The surface that this nanobody came to cover is a mostly helical patch on an RNA-binding protein from Chitinophagaceae. It mixes hydrophobic side chains with glutamines and a few charged residues. Every structure and every verdict on binding here came from computation, not measurement.

Target sequence: MGEYSLAEAIQQFLRKSRLKSPVQALQITDVWEQLMGKTIAKYTDSIKIYGDKLYITTAVAPLKQELLFQKDQILQRVNEALGEKTIREVIIT

Starting nanobody: QVQLVESGGGLVQVGGSLRLSCVVSGSLFNFTDVGWYRQAPGKRREMVADITVSGSTDYAGSVKGRFTISRDNAKKTSYLQMNNVKPEDTGVYYCRLGSFLDYWGQGTQVTVSS

Co-folded model of the target and the binder:
């Protein structure tokens, strides 16, 4: 009869219940500030992952244009920070 | 994509002055802090000065009172004014956009001669 530790049981439960998205949402906020700095994070109205897409929202038009220009690099750096190729597209609104 | 180009380095006598420039391509400059770092031979790269988007500055103790960091958002340029230079100031000087994607310039050499 095998026994799981509490931590292992929680991790197994999370995998089975597909709760990975809420954990990735918390990580993405921290990753975003780490990658872009506090000023850009401040002017980011929201950042979130749905499926394989990363949604970034800002009302500051010059920032929006620069982020659009940097989409490929943002995609690469975010996936590197998350440790997997989770994101396939960056959408900036 | 984003490029940082340092210039203004060279040979300068002890007690002299030198002004370094860092030109940044693109509008990201206007949304990021700028830092100046230096690396002497055989030493780790160290922070020299930092300036925030709003203009607040911070300096390493070894350069405080002698160096001044500034920025011109219209020209997307940061300046490091080096006054009363010492032999210890010899090294390669790099500019860096804050934490944003960790962009660095290629560096400019400053050599302080006695």
């Amino acid at each position: 009869m095998g026994e799981y530790s509490l931590a292992e049981a929680i991790q197994q439960f999370l995998r089975k219940s597909r709760l990975k998205s809420p954990v990735q949402a918390l990580q993405i906020t921290d990753v975003w500030e780490q990658l872009m700095g506090k000023t850009i994070a401040k002017y980011t109205d929201s950042i979130k992952i749905y499926g394989d897409k990363l949604y970034i929202t800002t009302a500051v038009a010059p920032l929006k244009q620069e982020l659009l220009f940097q989409k490929d690099q943002i995609l690469q750096r975010v996936n590197e920070a998350l440790g997997e190729k989770t994101i396939r597209e960056v959408i900036i609104t | 994509q984003v490029q940082l180009v340092e210039s203004g380095g060279g040979l300068v006598q002890v007690g002299g002055s030198l002004r370094l420039s860092c030109v940044v391509s693109g509008s990201l400059f206007n949304f990021t802090d700028v830092g100046w770092y230096r690396q002497a031979p055989g030493k780790r790269r160290e922070m020299v000065a930092d300036i925030t988007v709003s203009g607040s500055t911070d300096y390493a103790g070894s350069v405080k009172g002698r160096f001044t960091i500034s920025r011109d958002n219209a020209k997307k340029t940061s300046y490091l004014q080096m006054n009363n230079v010492k032999p210890e100031d010899t090294g390669v000087y790099y500019c860096r956009l804050g934490s944003f994607l960790d962009y660095w310039g290629q560096g400019t050499q400053v050599t302080v001669s006695s």

Residues are numbered sequentially along each chain, not by an antibody scheme. Each step mutated the working design, meaning the best binder so far, and was compared with it.

## Step 1: Position 103

Mutating tyrosine 103 to serine in CDR3 improved predicted binding. The starting nanobody could not be placed reliably on the target, and Ser103 made no lasting contact, so the contacts did not explain the gain. This variant became the working design.

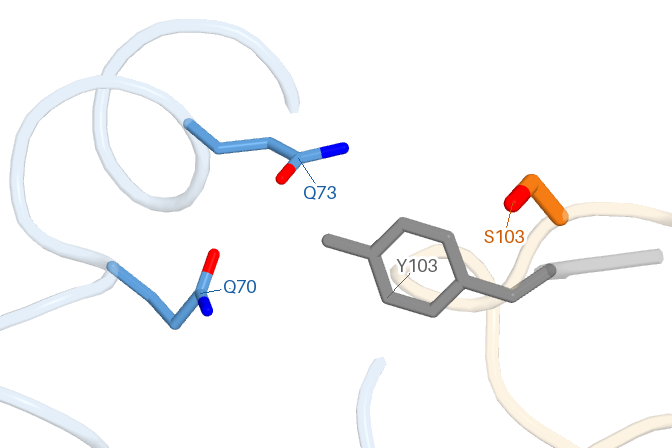
Tyrosine 103 to serine near target Gln70 and Gln73, with the old side chain gray, the new one orange and target residues blue. The close-ups each come from a single predicted structure, whose polar contacts are dashed; some don't hold up in repeat predictions, and the text doesn't count them.

## Step 2: Position 31

With phenylalanine 31 to serine in CDR1, the binder was expected to bind far less tightly. Phe31 had rested on a hydrophobic patch formed by the target's Ile40, Tyr43, Val60, Pro62 and Leu63. A small, polar serine presumably could not cover it, and the model found no dependable binding position. Phe31 stayed.

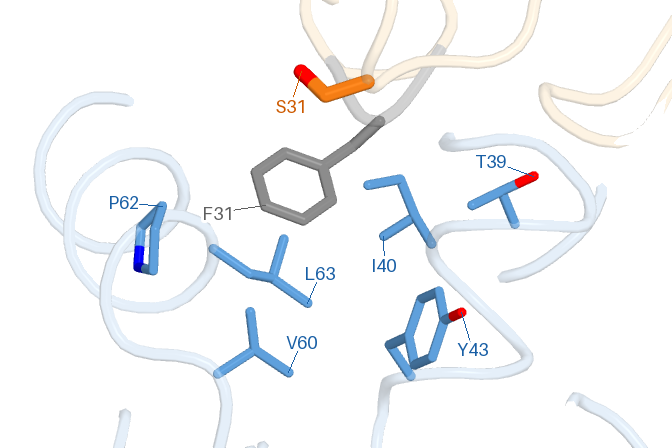
Phenylalanine 31 to serine, with target Ile40, Tyr43, Val60, Pro62 and Leu63.

## Step 3: Position 31 again

Predicted binding under phenylalanine 31 to leucine was severely impaired. Leucine is hydrophobic, yet the binder again lacked a reliable placement. The patch around target Ile40 and Leu63 seemed to need the size or flat shape of the ring, so Phe31 was retained.

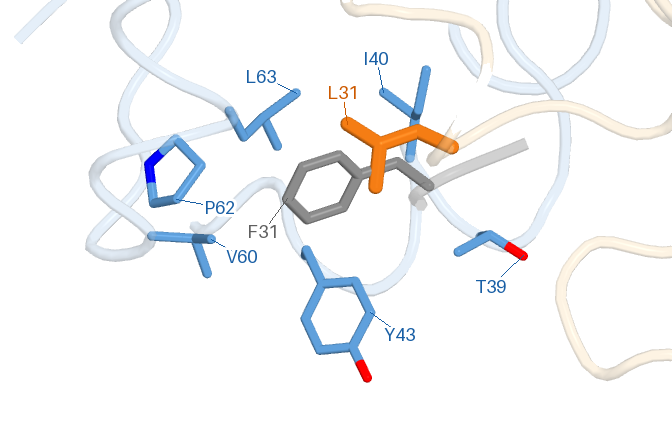
Phenylalanine 31 to leucine, with target Ile40, Tyr43, Val60, Pro62 and Leu63.

## Step 4: Positions 52, 56 and 101

The variant combining threonine 52 to serine, serine 56 to isoleucine and leucine 101 to glycine showed much poorer predicted binding. The two CDR2 residues had made no consistent contact, whereas Leu101 in CDR3 had leaned on target Gln73. Losing that side chain may have left the binder unsettled, but no mutation was tested alone. All were dropped.

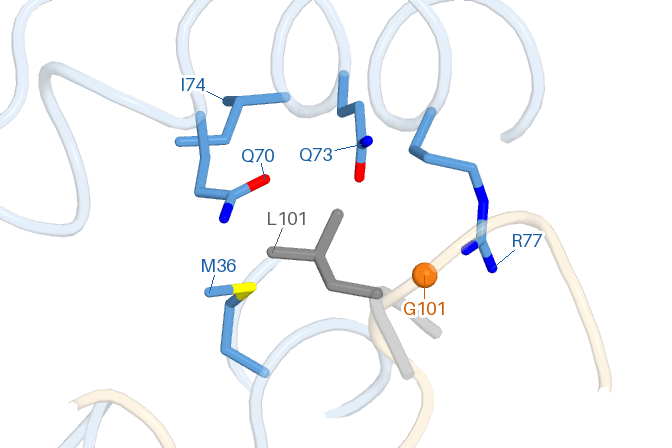
Leucine 101 to glycine, with target Met36, Gln70, Gln73, Ile74 and Arg77.

## Step 5: Positions 27, 31, 100 and 101

Together, serine 27 to threonine, phenylalanine 31 to tyrosine, phenylalanine 100 to leucine and leucine 101 to glutamine greatly impaired modelled binding. Ser27 had hydrogen-bonded through its backbone to target Glu66, Phe31 had covered the hydrophobic patch, Phe100 had lain against Leu35 and Arg77, and Leu101 against Gln73. No trustworthy complex emerged. With both CDR1 and CDR3 altered, the cause could not be isolated, and the set was discarded.

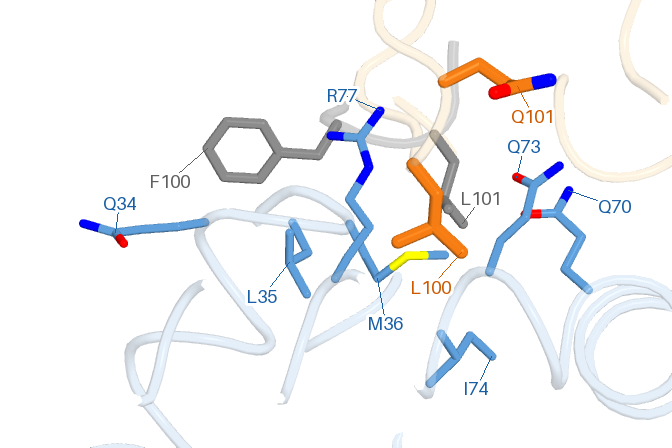
Phenylalanine 100 to leucine and leucine 101 to glutamine, with target Leu35, Gln73 and Arg77.

## Step 6: Position 26

Glycine 26 to arginine in CDR1 is worth a look, because it greatly improved predicted binding. Gly26 had only grazed target Glu66. Arg26 formed a salt bridge with it and lay against Phe69, probably benefiting from both its positive charge and its long reach.

The binder's Ser27 lost its bond to Glu66 and Leu101 loosened from Gln73, but Ser99 gained hydrogen bonds to target Gln34 and Arg77, and Phe100 to Gln73. Arg26 joined the working design.

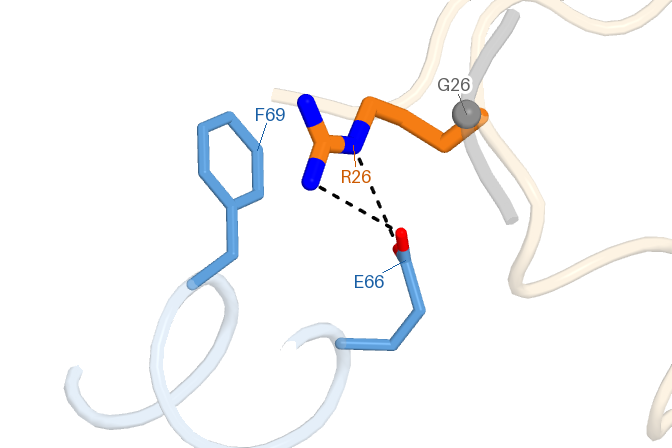
Glycine 26 to arginine, with target Glu66 and Phe69 and the old binder laid onto the new pose.

## Step 7: Position 101

With leucine 101 to methionine, the binder was expected to bind about as tightly. Both hydrophobic side chains merely brushed target Gln73 and Arg77. A like-charge approach between the binder's Asp102 and target Glu80 disappeared without evident benefit. The working design kept Leu101.

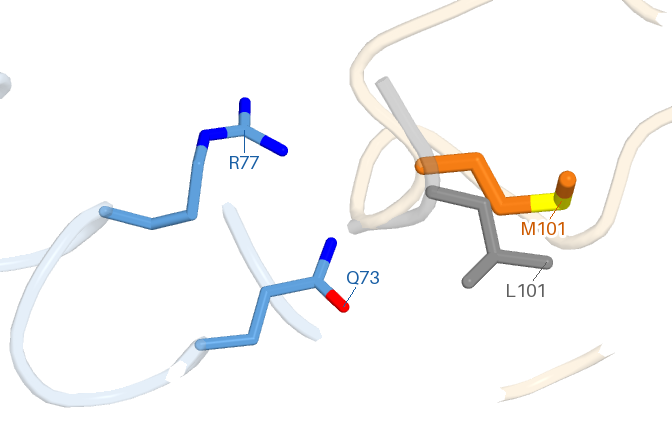
Leucine 101 to methionine, with target Gln73 and Arg77.

## Step 8: Positions 54, 100, 101 and 103

Predicted binding under serine 54 to aspartate, phenylalanine 100 to methionine, leucine 101 to methionine and serine 103 to tryptophan was improved. The binder shifted, and Met101 took over much of Phe100's former site, packing against target Leu35, Met36, Gln73, Ile74 and Arg77. Met100 sat against Gln34 and Leu35, keeping a backbone-to-backbone hydrogen bond with Leu35. Trp103 reached Gln70 and hydrogen-bonded to Gln73, while Asp54 in CDR2 made no steady contact.

The binder's Ser99 traded its hydrogen bonds for packing on Met36. Since Met101 alone had changed little, the gain apparently required at least one of the other mutations. All four were carried forward.

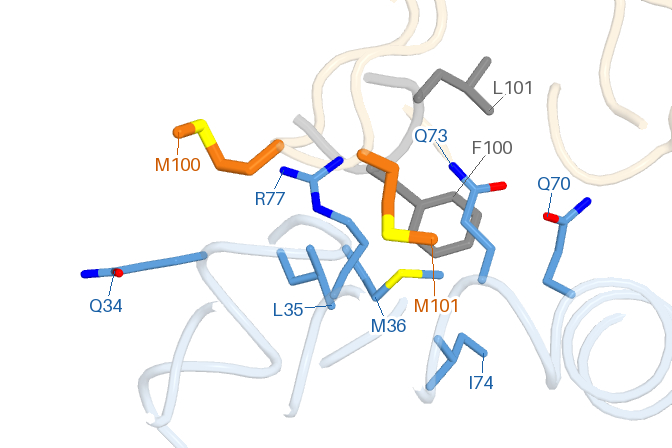
Phenylalanine 100 and leucine 101 to methionine, with target Gln34, Leu35, Met36, Gln73, Ile74 and Arg77.

## Step 9: Position 28

The leucine 28 to asparagine variant showed far poorer predicted binding. Leu28 in CDR1 had packed against target Glu66, and with asparagine the binder had no reliable placement. A nonpolar side chain may have been needed to cover the glutamate's hydrocarbon stem or to shape the loop. Leu28 stayed.

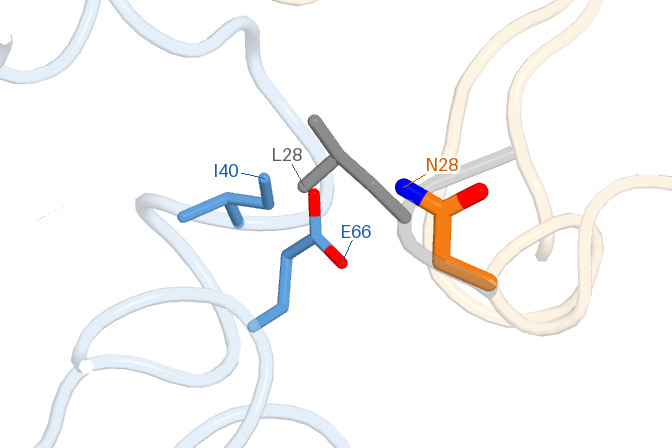
Leucine 28 to asparagine, with target Ile40 and Glu66.

## Step 10: Positions 32, 99 and 102

Threonine 32 to valine, serine 99 to alanine and aspartate 102 to serine together improved modelled binding. Val32 in CDR1, like the threonine, only skimmed target Met36 and Ile40. Ala99 lightly touched the stretch from Gln34 to Gly37, and Ser102 gave up the aspartate's salt bridge with Arg77.

New backbone-to-backbone hydrogen bonds joined Met100 to target Gln34 and Met101 to Leu35. Met101 also gained Gln70 but left Arg77, and Trp103 lost its bond to Gln73. The closer backbone pairing plausibly outweighed these losses, though no single mutation could be credited. This became the working design.

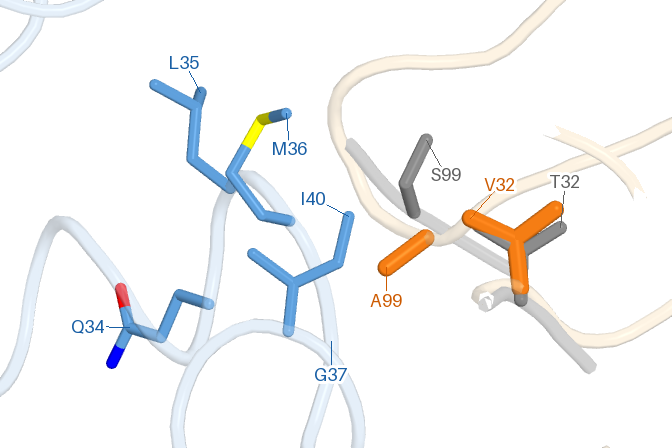
Serine 99 to alanine and threonine 32 to valine, with target Gln34, Leu35, Met36, Gly37 and Ile40.

## Step 11: Position 99

Alanine 99 to tyrosine is worth a look, because it impaired predicted binding. Ala99 had sat beside target Gln34 through Gly37. Tyr99 found no stable contact, and Met100 lost its backbone bonds to Gln34 and Leu35, suggesting that the ring held the loop away. Ala99 remained.

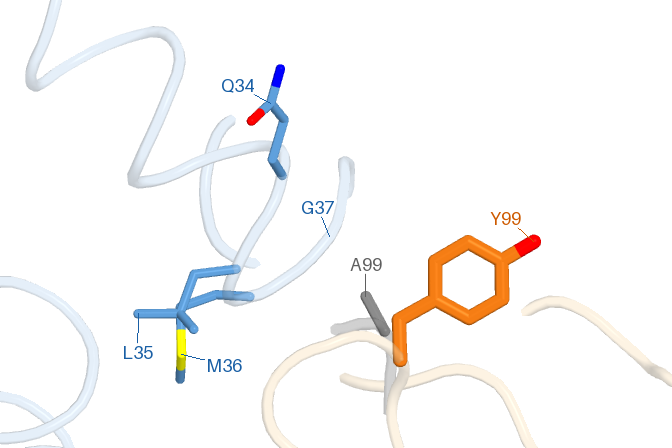
Alanine 99 to tyrosine, with target Gln34, Leu35, Met36 and Gly37.

## Step 12: Position 31 revisited

With phenylalanine 31 to serine, the current binder was expected to bind far less tightly. The ring had still covered target Ile40, Val60, Pro62 and Leu63, and without it the placement again became uncertain. The gains elsewhere had apparently not made Phe31 dispensable, and it was kept.

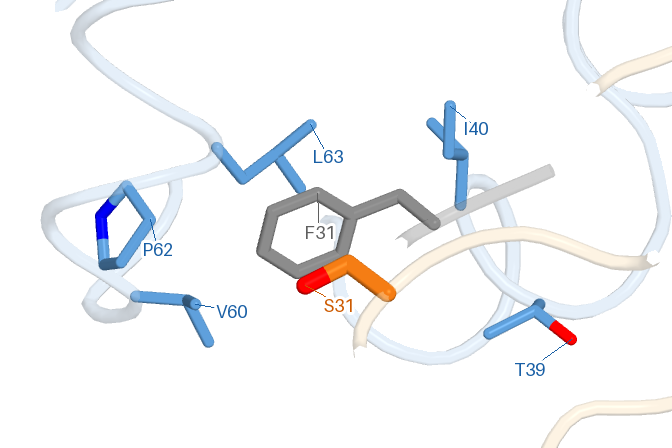
Phenylalanine 31 to serine, with target Ile40, Val60, Pro62 and Leu63.

## Step 13: Positions 28, 99 and 100

Predicted binding under leucine 28 to phenylalanine, alanine 99 to serine and methionine 100 to phenylalanine was severely impaired. Phe28 spread beyond target Glu66 onto Met36, Ile40, Leu63, Leu67 and Gln70, and Ser99 kept alanine's light contacts. However, Phe100 lacked methionine's backbone bonds to Gln34 and Leu35, and both Met101 and Trp103 left Gln70. The extra CDR1 packing seemingly could not offset a disturbed CDR3. None of these mutations was adopted.

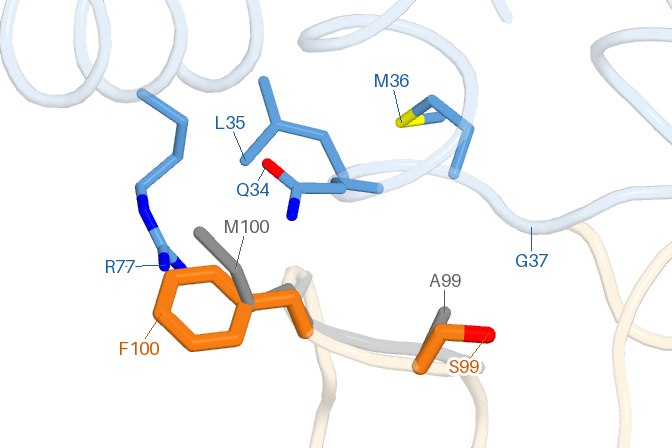
Methionine 100 to phenylalanine and alanine 99 to serine, with target Gln34, Leu35, Met36 and Gly37.

## Step 14: Position 99 again

The alanine 99 to valine variant showed poorer predicted binding. Like tyrosine, valine lost the light contact with target Gln34 through Gly37 and cost Met100 its backbone bonds. Even a modest branched side chain appeared too bulky here, so Ala99 stayed.

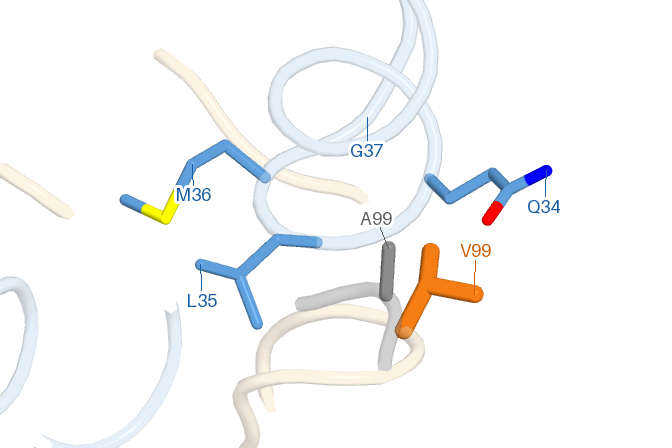
Alanine 99 to valine, with target Gln34, Leu35, Met36 and Gly37.

## Step 15: Position 103 again

Tryptophan 103 to valine greatly impaired modelled binding. Trp103 had rested on target Gln70, whereas the shorter valine made no lasting contact. The backbone bonds from Met100 to Gln34 and Met101 to Leu35 also vanished, suggesting that the large ring braced this arrangement of CDR3. Trp103 was retained.

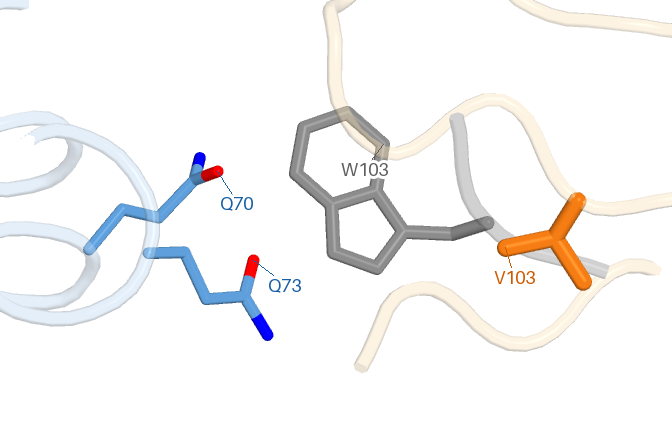
Tryptophan 103 to valine, with target Gln70 and Gln73.

## Step 16: Positions 27, 101 and 103

The combination of serine 27 to arginine, methionine 101 to threonine and tryptophan 103 to histidine is worth a look, because it severely impaired predicted binding. Arg27 packed against target Pro62 and Glu66, where serine had only grazed Glu66. Thr101 merely brushed Arg77, giving up methionine's packing and its backbone bond to Leu35, and His103 did not hold Gln70. Met100 moved from Gln34 toward Met36 and Gln73. The CDR3 losses were the likely cause, though none was isolated, and the set was rejected.

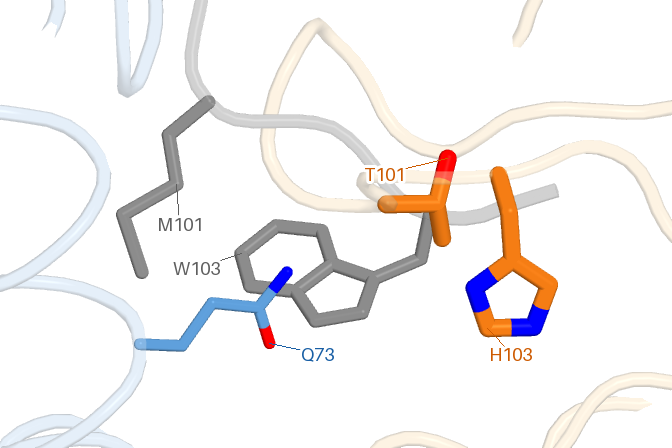
Methionine 101 to threonine and tryptophan 103 to histidine, with target Gln73 and the old binder laid onto the new pose.

## The final design

The best design was the one from step 10, with a confidently modelled interface and far better predicted binding than the start. It carried Arg26, Val32, Asp54, Ala99, Met100, Met101, Ser102 and Trp103.

Final nanobody: QVQLVESGGGLVQVGGSLRLSCVVSRSLFNFVDVGWYRQAPGKRREMVADITVDGSTDYAGSVKGRFTISRDNAKKTSYLQMNNVKPEDTGVYYCRLGAMMSWWGQGTQVTVSS

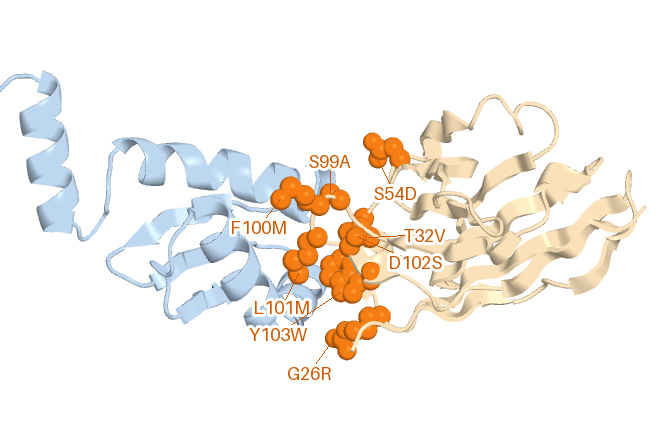
The final complex, with the target pale blue, the binder pale orange and side chains that differ from the start as orange spheres.

## What this target wants

In CDR1, the predictions favored a long, positive side chain at position 26 to meet target Glu66 and Phe69, leucine at 28 against Glu66, and phenylalanine at 31 on Ile40, Val60, Pro62 and Leu63. CDR2 added contact between Val53 and target Thr39, which no step tested.

In CDR3, they favored a small residue at 99, apparently letting the backbone of 100 and 101 pair with target Gln34 and Leu35. Flexible, hydrophobic methionines suited those two positions, with Met101 covering Leu35, Met36, Gln70, Gln73 and Ile74. In that arrangement, position 103 needed tryptophan's large ring against Gln70.

The predictions argued against shrinking Phe31 or Trp103, placing polar asparagine at 28, or adding bulk at 99. Extra contacts elsewhere did not rescue variants that lost the backbone pairing of CDR3.